The target was the ACT domain-containing protein from Pontibacter.

Target sequence: MQTLKIYTENKIGVLEKVTTVFTRNRVNIMTLNLRANALQELSLISVSADISQELAQKVIPQLKRIIEVADAKLKEGSKL

Starting nanobody binder, numbered sequentially rather than by an antibody scheme: EVQLVESGGGLVQAGGSLRLSCVASGIGISLDNMAWYRQPPGNERDWVATIKGGRLFYADSVKGRFTVSRDNAKNTLYLQMNSLEPEDTATYYCWDNDREIWGQGTLVTVSS

This is the structural model for those sequences.
């Protein structure tokens, strides 16, 4: 079980773009949490999935390519 | 072939400034979807800043001290680092979001 943190603008269609990356990589999402704050530039999407660290490293660049996404990373403490 | 080459790192005293450069080479290079990351000694690579089109985003730890800019004529992305602290010590990397490539990194050491 790995958790990805995705820092993104909260704009129409962003969640669809993010979840499509997981679908495209045949990854089943176990949990998804979106924390939006009107006072901050970026919102946080936290996605937990049963995904190897190797596959997570392939997914992260795809997430970062999304125009609304500023950064994506594995949660600290997620291990190989 | 597309390559990214960082430069401008070095040793600087706390409170000082440095400007890092990332020169992009290759056909069809665009600096519209780029980022800066840093890897402190013995730690994971951390996000610093991102440019997407005309929009700039900064990690909270560097906001107000670091500025990203670009010179499209020179295919160069810049990171201006002011008010440097010892915690900014790291190898700094540029990243091309569209091509998914890293540069080789440039070391910044901030002494007390």

All structures and binding effects described here were predicted by computation, and none was measured.

Step 1 introduced p.Thr50Tyr in CDR2 and p.Asp98Ala in CDR3 of the binder. Thr50 had rested against target Ala70 and hydrogen-bonded to its backbone, while Asp98 had only grazed target Arg65. The predicted binding verdict was a large decline, and the starting design remained the incumbent. The variant could not be placed reliably. Tyrosine may have been too bulky beside Ala70, although the substitutions were not separated.

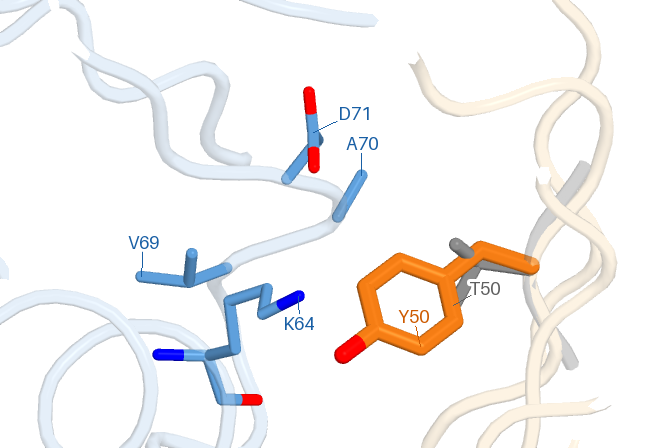
Binder p.Thr50Tyr laid onto the earlier pose, with the old side chain gray, the new one orange, and target Lys64, Val69, Ala70 and Asp71 blue. Throughout, dashed lines are the polar contacts of just the one model drawn; the text goes by what most predictions agree on, which may be fewer bonds.

Step 2 combined p.Asp32Asn in CDR1 with p.Arg55Lys and p.Leu56Thr in CDR2. Asp32 had made no stable contact, and Leu56 had brushed target Glu41. Arg55 had lain against target Glu9 in a salt bridge and hydrogen-bonded to the Ile67 backbone, close to the like charge of Lys11. This variant was predicted to bind more avidly than the incumbent and replaced it. Lys55 kept the salt bridge, still near Lys11, but lacked the backbone bond, and neither Asn32 nor Thr56 engaged the target steadily. Binder Asn33 gained a hydrogen bond to the target Lys64 backbone, while Thr50 lost its packing against Ala70. No single substitution could be credited.

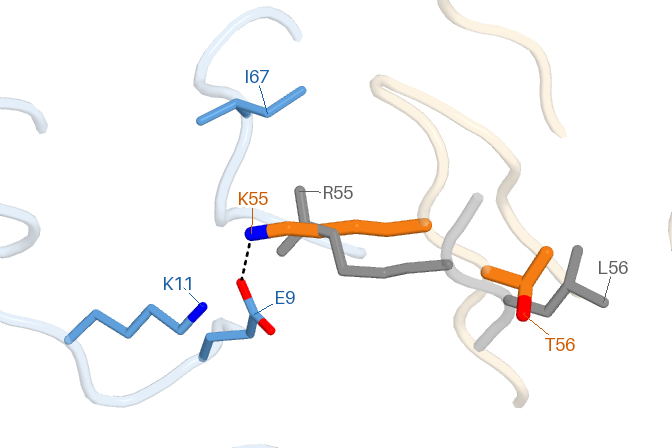
Binder p.Arg55Lys and p.Leu56Thr with target Glu9, Lys11 and Ile67.

Step 3 made p.Glu100Gly in CDR3, where the glutamate had touched target Pro61 and formed a salt bridge with Arg65. With this substitution, predicted binding suffered, and the incumbent was kept. Gly100 had no lasting contact, so the cost probably came from losing both the packing and the charge pair on the target helix.

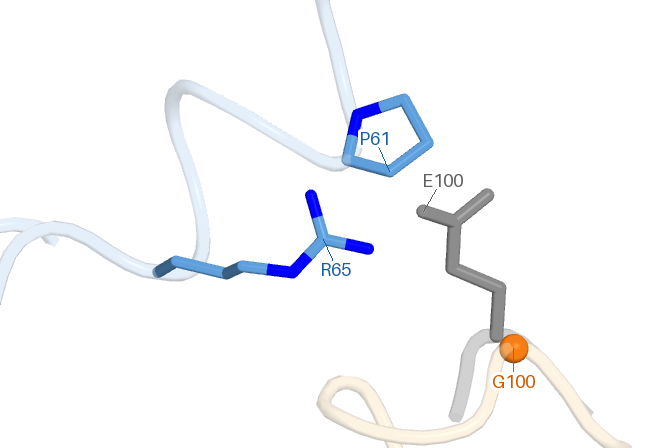
Binder p.Glu100Gly with target Pro61 and Arg65.

Step 4 tested p.Phe57Pro in CDR2, whose phenyl ring had lain across target Glu9, Leu42 and Ala70. Modelling placed the variant far below the incumbent, and it was dropped. No dependable binding mode emerged. Proline likely failed to cover that patch and may also have distorted the binder backbone.

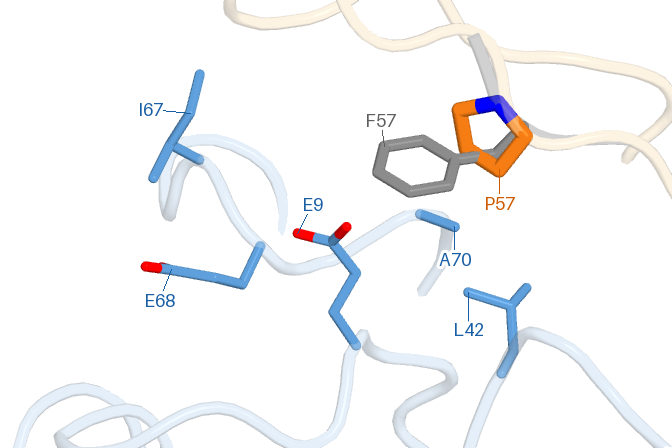
Binder p.Phe57Pro laid onto the earlier pose, with target Glu9, Leu42 and Ala70.

Step 5 introduced p.Asn97Tyr in CDR3, at a residue that had leaned on target Lys64. The computed verdict was improved binding, and the variant became the incumbent. Tyr97 kept that contact and reached target Ala70, touching it and hydrogen-bonding to its backbone. Binder Phe57, Trp95 and Glu100 gained packing against target Glu41, Lys64 and Arg65, respectively. These additions apparently outweighed the loss of the backbone bonds made by binder Asn33 and Thr50 and of the Phe57 contact with Ala70.

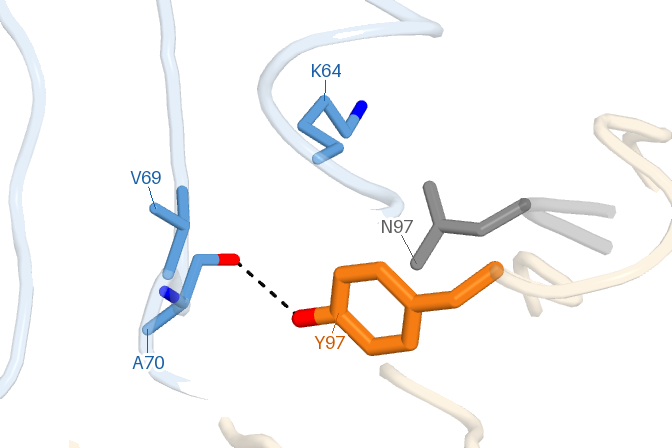
Binder p.Asn97Tyr with target Lys64, Val69 and Ala70.

Step 6 paired p.Lys52Met with p.Phe57Tyr in CDR2. Lys52 had hydrogen-bonded to the backbone of target Lys64, Ile66 and Val69 and lain against Ile67, while Phe57 had covered Glu9, Glu41 and Leu42. The variant was expected to bind far less avidly than the incumbent and was discarded. It adopted a different pose, with Met52 against target Tyr7 and Ala70, and Tyr57 against Leu42 alone. Methionine cannot donate hydrogen bonds to backbone carbonyls as the lysine amine does, so an anchor was plausibly lost, though Tyr57 may have contributed.

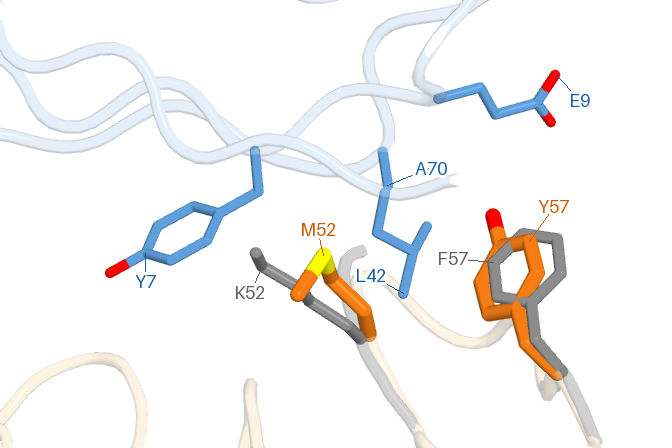
Binder p.Lys52Met and p.Phe57Tyr, the old binder laid onto the new pose, with target Tyr7, Glu9, Leu42 and Ala70.

Step 7 made p.Tyr97Val, replacing the residue that had spanned target Lys64 and Ala70 and bonded to the latter's backbone. Modelled binding suffered heavily, and Tyr97 stayed. Val97 touched only target Arg65. Binder Thr50 and Phe57 recovered their Ala70 contacts, but Trp95 and Glu100 lost their packing against Lys64 and Arg65. A short, nonpolar side chain probably could not substitute for one able to hydrogen-bond to the target backbone.

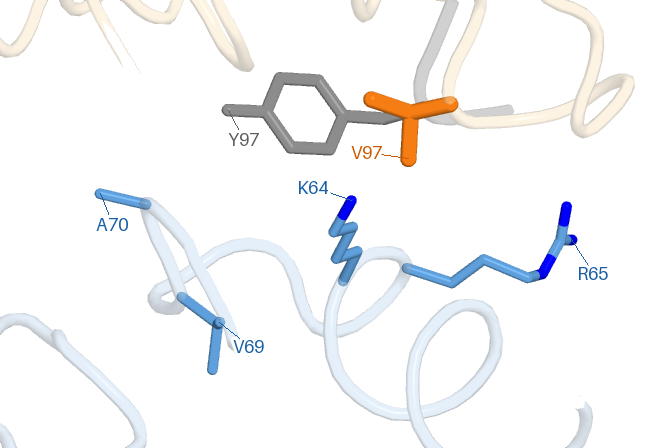
Binder p.Tyr97Val with target Lys64, Arg65 and Ala70.

Step 8 tested p.Tyr97Lys, again exchanging the ring that met target Lys64 and Ala70. The prediction put it far below the incumbent, which was retained. In a shifted pose, Lys97 bonded to the backbone of target Lys64, Ile66, Ile67 and Val69 and touched Arg65 and Ile67. Binder Lys52 gained a salt bridge to Glu9 but lost its Lys64 bond, and framework Tyr37 lost its bond to Lys64 and its packing against Asp71. The new lysine seemed to compete for the site Lys52 already served, disrupting established contacts.

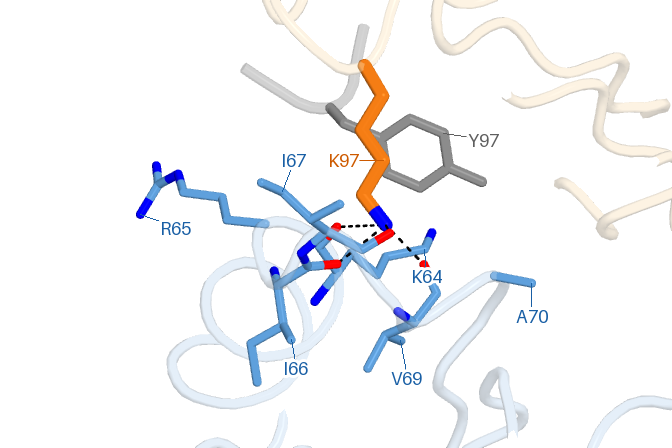
Binder p.Tyr97Lys with target Lys64, Arg65, Ile66, Ile67 and Val69.

Step 9 combined p.Trp95Ser and p.Tyr97Trp in CDR3. Trp95 had rested on target Pro61 and Lys64, and Tyr97 on Lys64 and Ala70. The predicted verdict was much weaker binding, and neither substitution was kept. Ser95 made no steady contact, and Trp97 touched Lys64 without bonding to Ala70. Binder Glu100 lost its hold on target Arg65, and Phe57 exchanged Glu41 for Ala70, while Thr50 regained its Ala70 bond and framework Lys63 paired with Glu41. A looser CDR3 grip on the helix was a likely cause, attributable to either substitution or both.

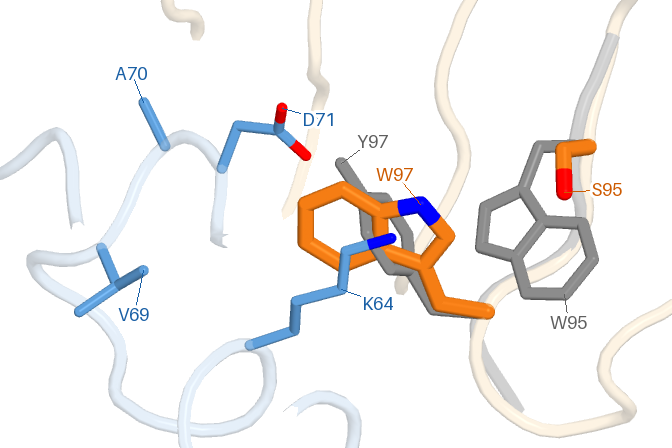
Binder p.Trp95Ser and p.Tyr97Trp, the old binder laid onto the new pose, with target Lys64, Ala70 and Asp71.

Step 10 brought together p.Thr50Val, p.Phe57Glu and p.Tyr97Arg. Thr50 had only skimmed target Ala70, Phe57 had covered Glu9, Glu41 and Leu42, and Tyr97 had engaged Lys64 and Ala70. The variant was predicted to bind much less avidly than the incumbent and was set aside. Its placement was too uncertain to assign contacts. Repulsion between Glu57 and the target glutamates was one possible cause among the simultaneous changes.

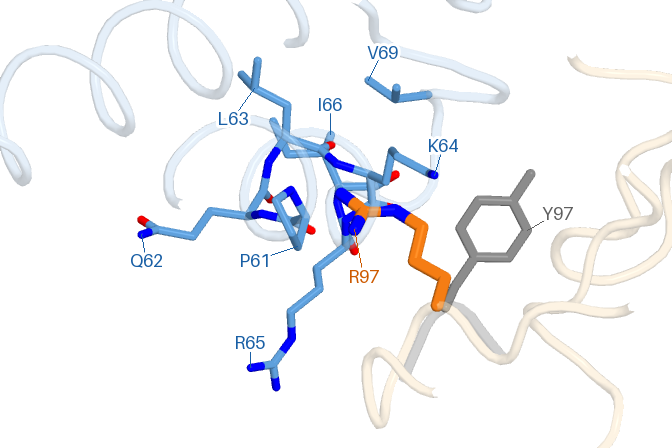
Binder p.Tyr97Arg laid onto the earlier pose, with target Pro61, Lys64, Arg65 and Val69.

Step 11 joined p.Ser30Asn in CDR1 with the reversion p.Tyr97Asn. Ser30 had lacked a stable contact, whereas Tyr97 had touched target Lys64 and bonded to the Ala70 backbone. With this pair, computed binding improved, and the variant became the incumbent. Asn97 lay against target Pro61 and Lys64 and hydrogen-bonded to the Pro61 backbone. Binder Asn33 and Thr50 regained their backbone bonds, and Lys55 met target Ile67, while the packing that Phe57, Trp95 and Glu100 had gained in step 5 disappeared. The design differed from that of step 2 only by Asn30, which suggested a contribution from that residue. Since Asn30 made no steady contact, any such effect was presumably indirect.

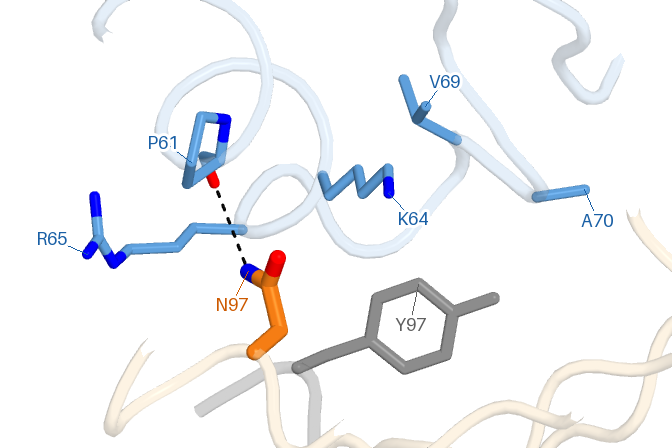
Binder p.Tyr97Asn with target Pro61, Lys64 and Ala70.

Step 12 introduced p.Phe57Val, where the ring had sat on target Glu9, Leu42 and Ala70. Modelling ranked the variant far below the incumbent, and Phe57 was kept. No reliable complex was obtained. Together with the proline result, this suggested that hydrophobicity alone was insufficient and that the patch needed a broad ring.

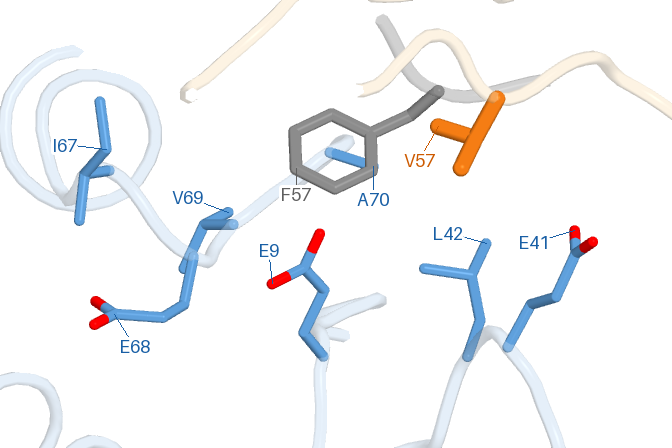
Binder p.Phe57Val with target Glu9, Glu41, Leu42 and Ala70.

Step 13 made p.Thr50Ser, removing a methyl group from a residue that had bonded to the target Ala70 backbone. The computed verdict was sharply worsened binding, so Thr50 stayed. Ser50 preserved the bond, and framework Trp47 also bonded to that backbone. However, binder Asn33 switched from the target Lys64 backbone to that of Arg65, Lys55 left Ile67, and Asn97 lost its Pro61 bond. The methyl group may have helped seat the binder, but the contacts at position 50 did not explain so large a loss.

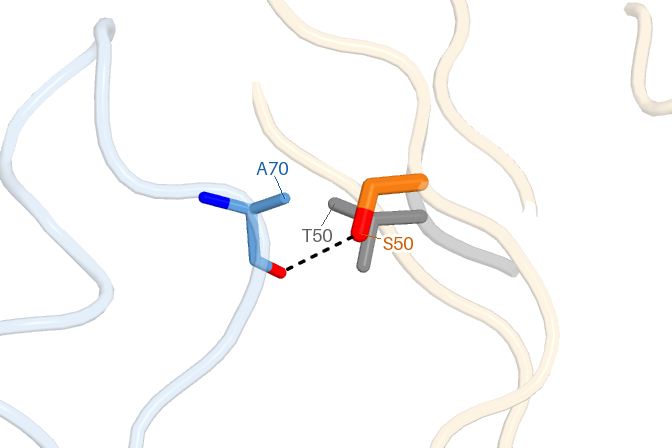
Binder p.Thr50Ser with target Ala70.

Step 14 paired p.Thr56Trp with p.Phe57Leu. Thr56 had made only glancing contact with target Glu41, and Phe57 had covered Glu9, Leu42 and Ala70. The variant was expected to bind far less avidly than the incumbent and was not carried forward. It yielded no trustworthy pose. Loss of the ring fitted the earlier results at position 57, although the bulk of Trp56 could also have interfered.

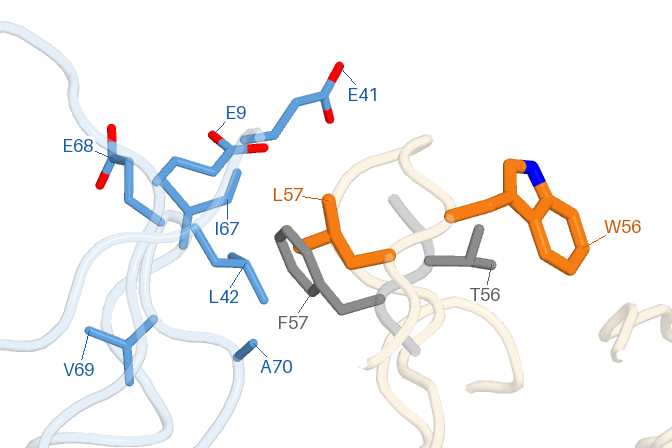
Binder p.Thr56Trp and p.Phe57Leu with target Glu9, Glu41, Leu42 and Ala70.

Step 15 tested p.Asn97Leu, at the residue that had touched target Pro61 and Lys64 and bonded to the Pro61 backbone. Predicted binding suffered severely, and the incumbent stood. The binder could not be positioned with confidence. Leucine is similar to asparagine in size but lacks its amide, which again pointed to a need for hydrogen bonding at this position.

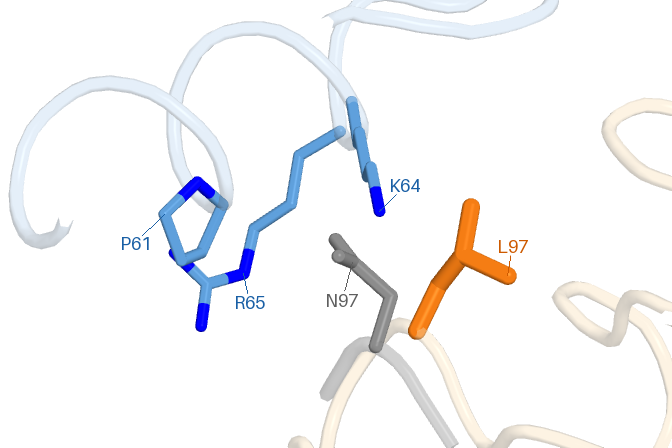
Binder p.Asn97Leu with target Pro61, Lys64 and Arg65.

Step 16 combined p.Lys52Phe, p.Phe57Val and p.Tyr58Phe in CDR2. Lys52 had bonded to the backbone of target Lys64, Ile66 and Val69, Phe57 had lain on Glu9, Leu42 and Ala70, and Tyr58 had scarcely reached Leu42. The prediction placed the variant far below the incumbent, and it was rejected. No credible pose was found. Val57 had already been damaging alone, and removing the Lys52 amine may have added to the loss.

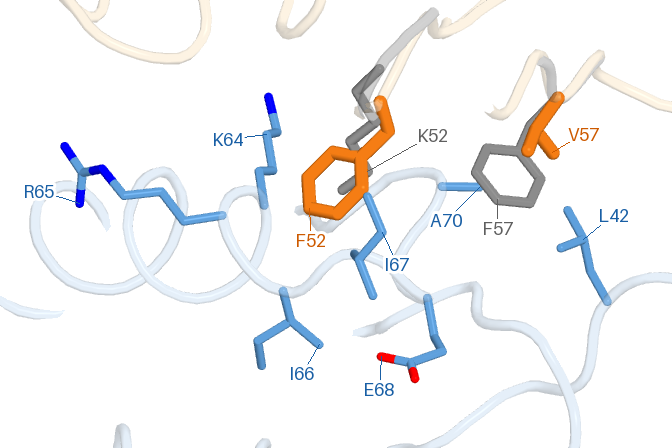
Binder p.Lys52Phe and p.Phe57Val laid onto the earlier pose, with target Leu42, Lys64, Ile66, Ile67 and Ala70.

The best design overall came from step 11 and carried p.Ser30Asn, p.Asp32Asn, p.Arg55Lys and p.Leu56Thr. It was predicted to bind far better than the starting nanobody, with a confidently modelled interface.

Final sequence: EVQLVESGGGLVQAGGSLRLSCVASGIGINLNNMAWYRQPPGNERDWVATIKGGKTFYADSVKGRFTVSRDNAKNTLYLQMNSLEPEDTATYYCWDNDREIWGQGTLVTVSS

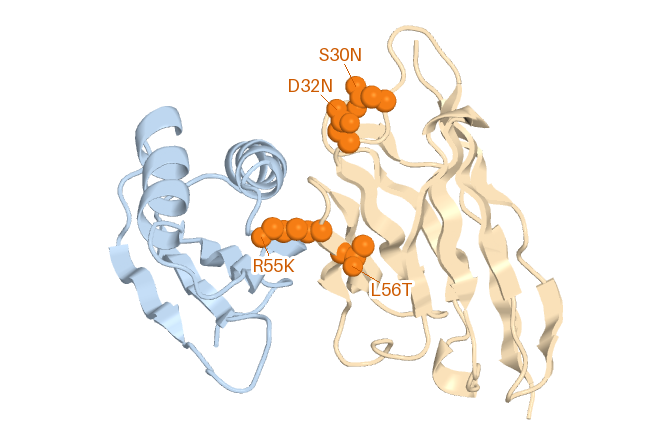
The final complex, with the target pale blue, the binder pale orange and side chains that differ from the start as orange spheres.

The predictions favored a binder that hydrogen-bonded to exposed target backbone between Pro61 and Ala70, using lysine at binder position 52, threonine at 50 and asparagine at 33. Position 97 suited an uncharged side chain able to bond to that backbone, either asparagine or tyrosine. Phenylalanine at 57 and framework Trp47 covered target Leu42 and Ala70, while Tyr37 bonded to Lys64 and Asp71. Complementary charges completed the interface, with binder Lys55, Lys63 and Glu100 facing target Glu9, Glu41 and Arg65, respectively.

The predictions disfavored proline or valine at 57, serine at 50, glycine at 100, and valine, leucine or lysine at 97. Replacements of Lys52 or Trp95 also fared poorly, though they were tested only alongside other substitutions. The retained changes lay at or beyond the edge of the interface and left its central side chains intact.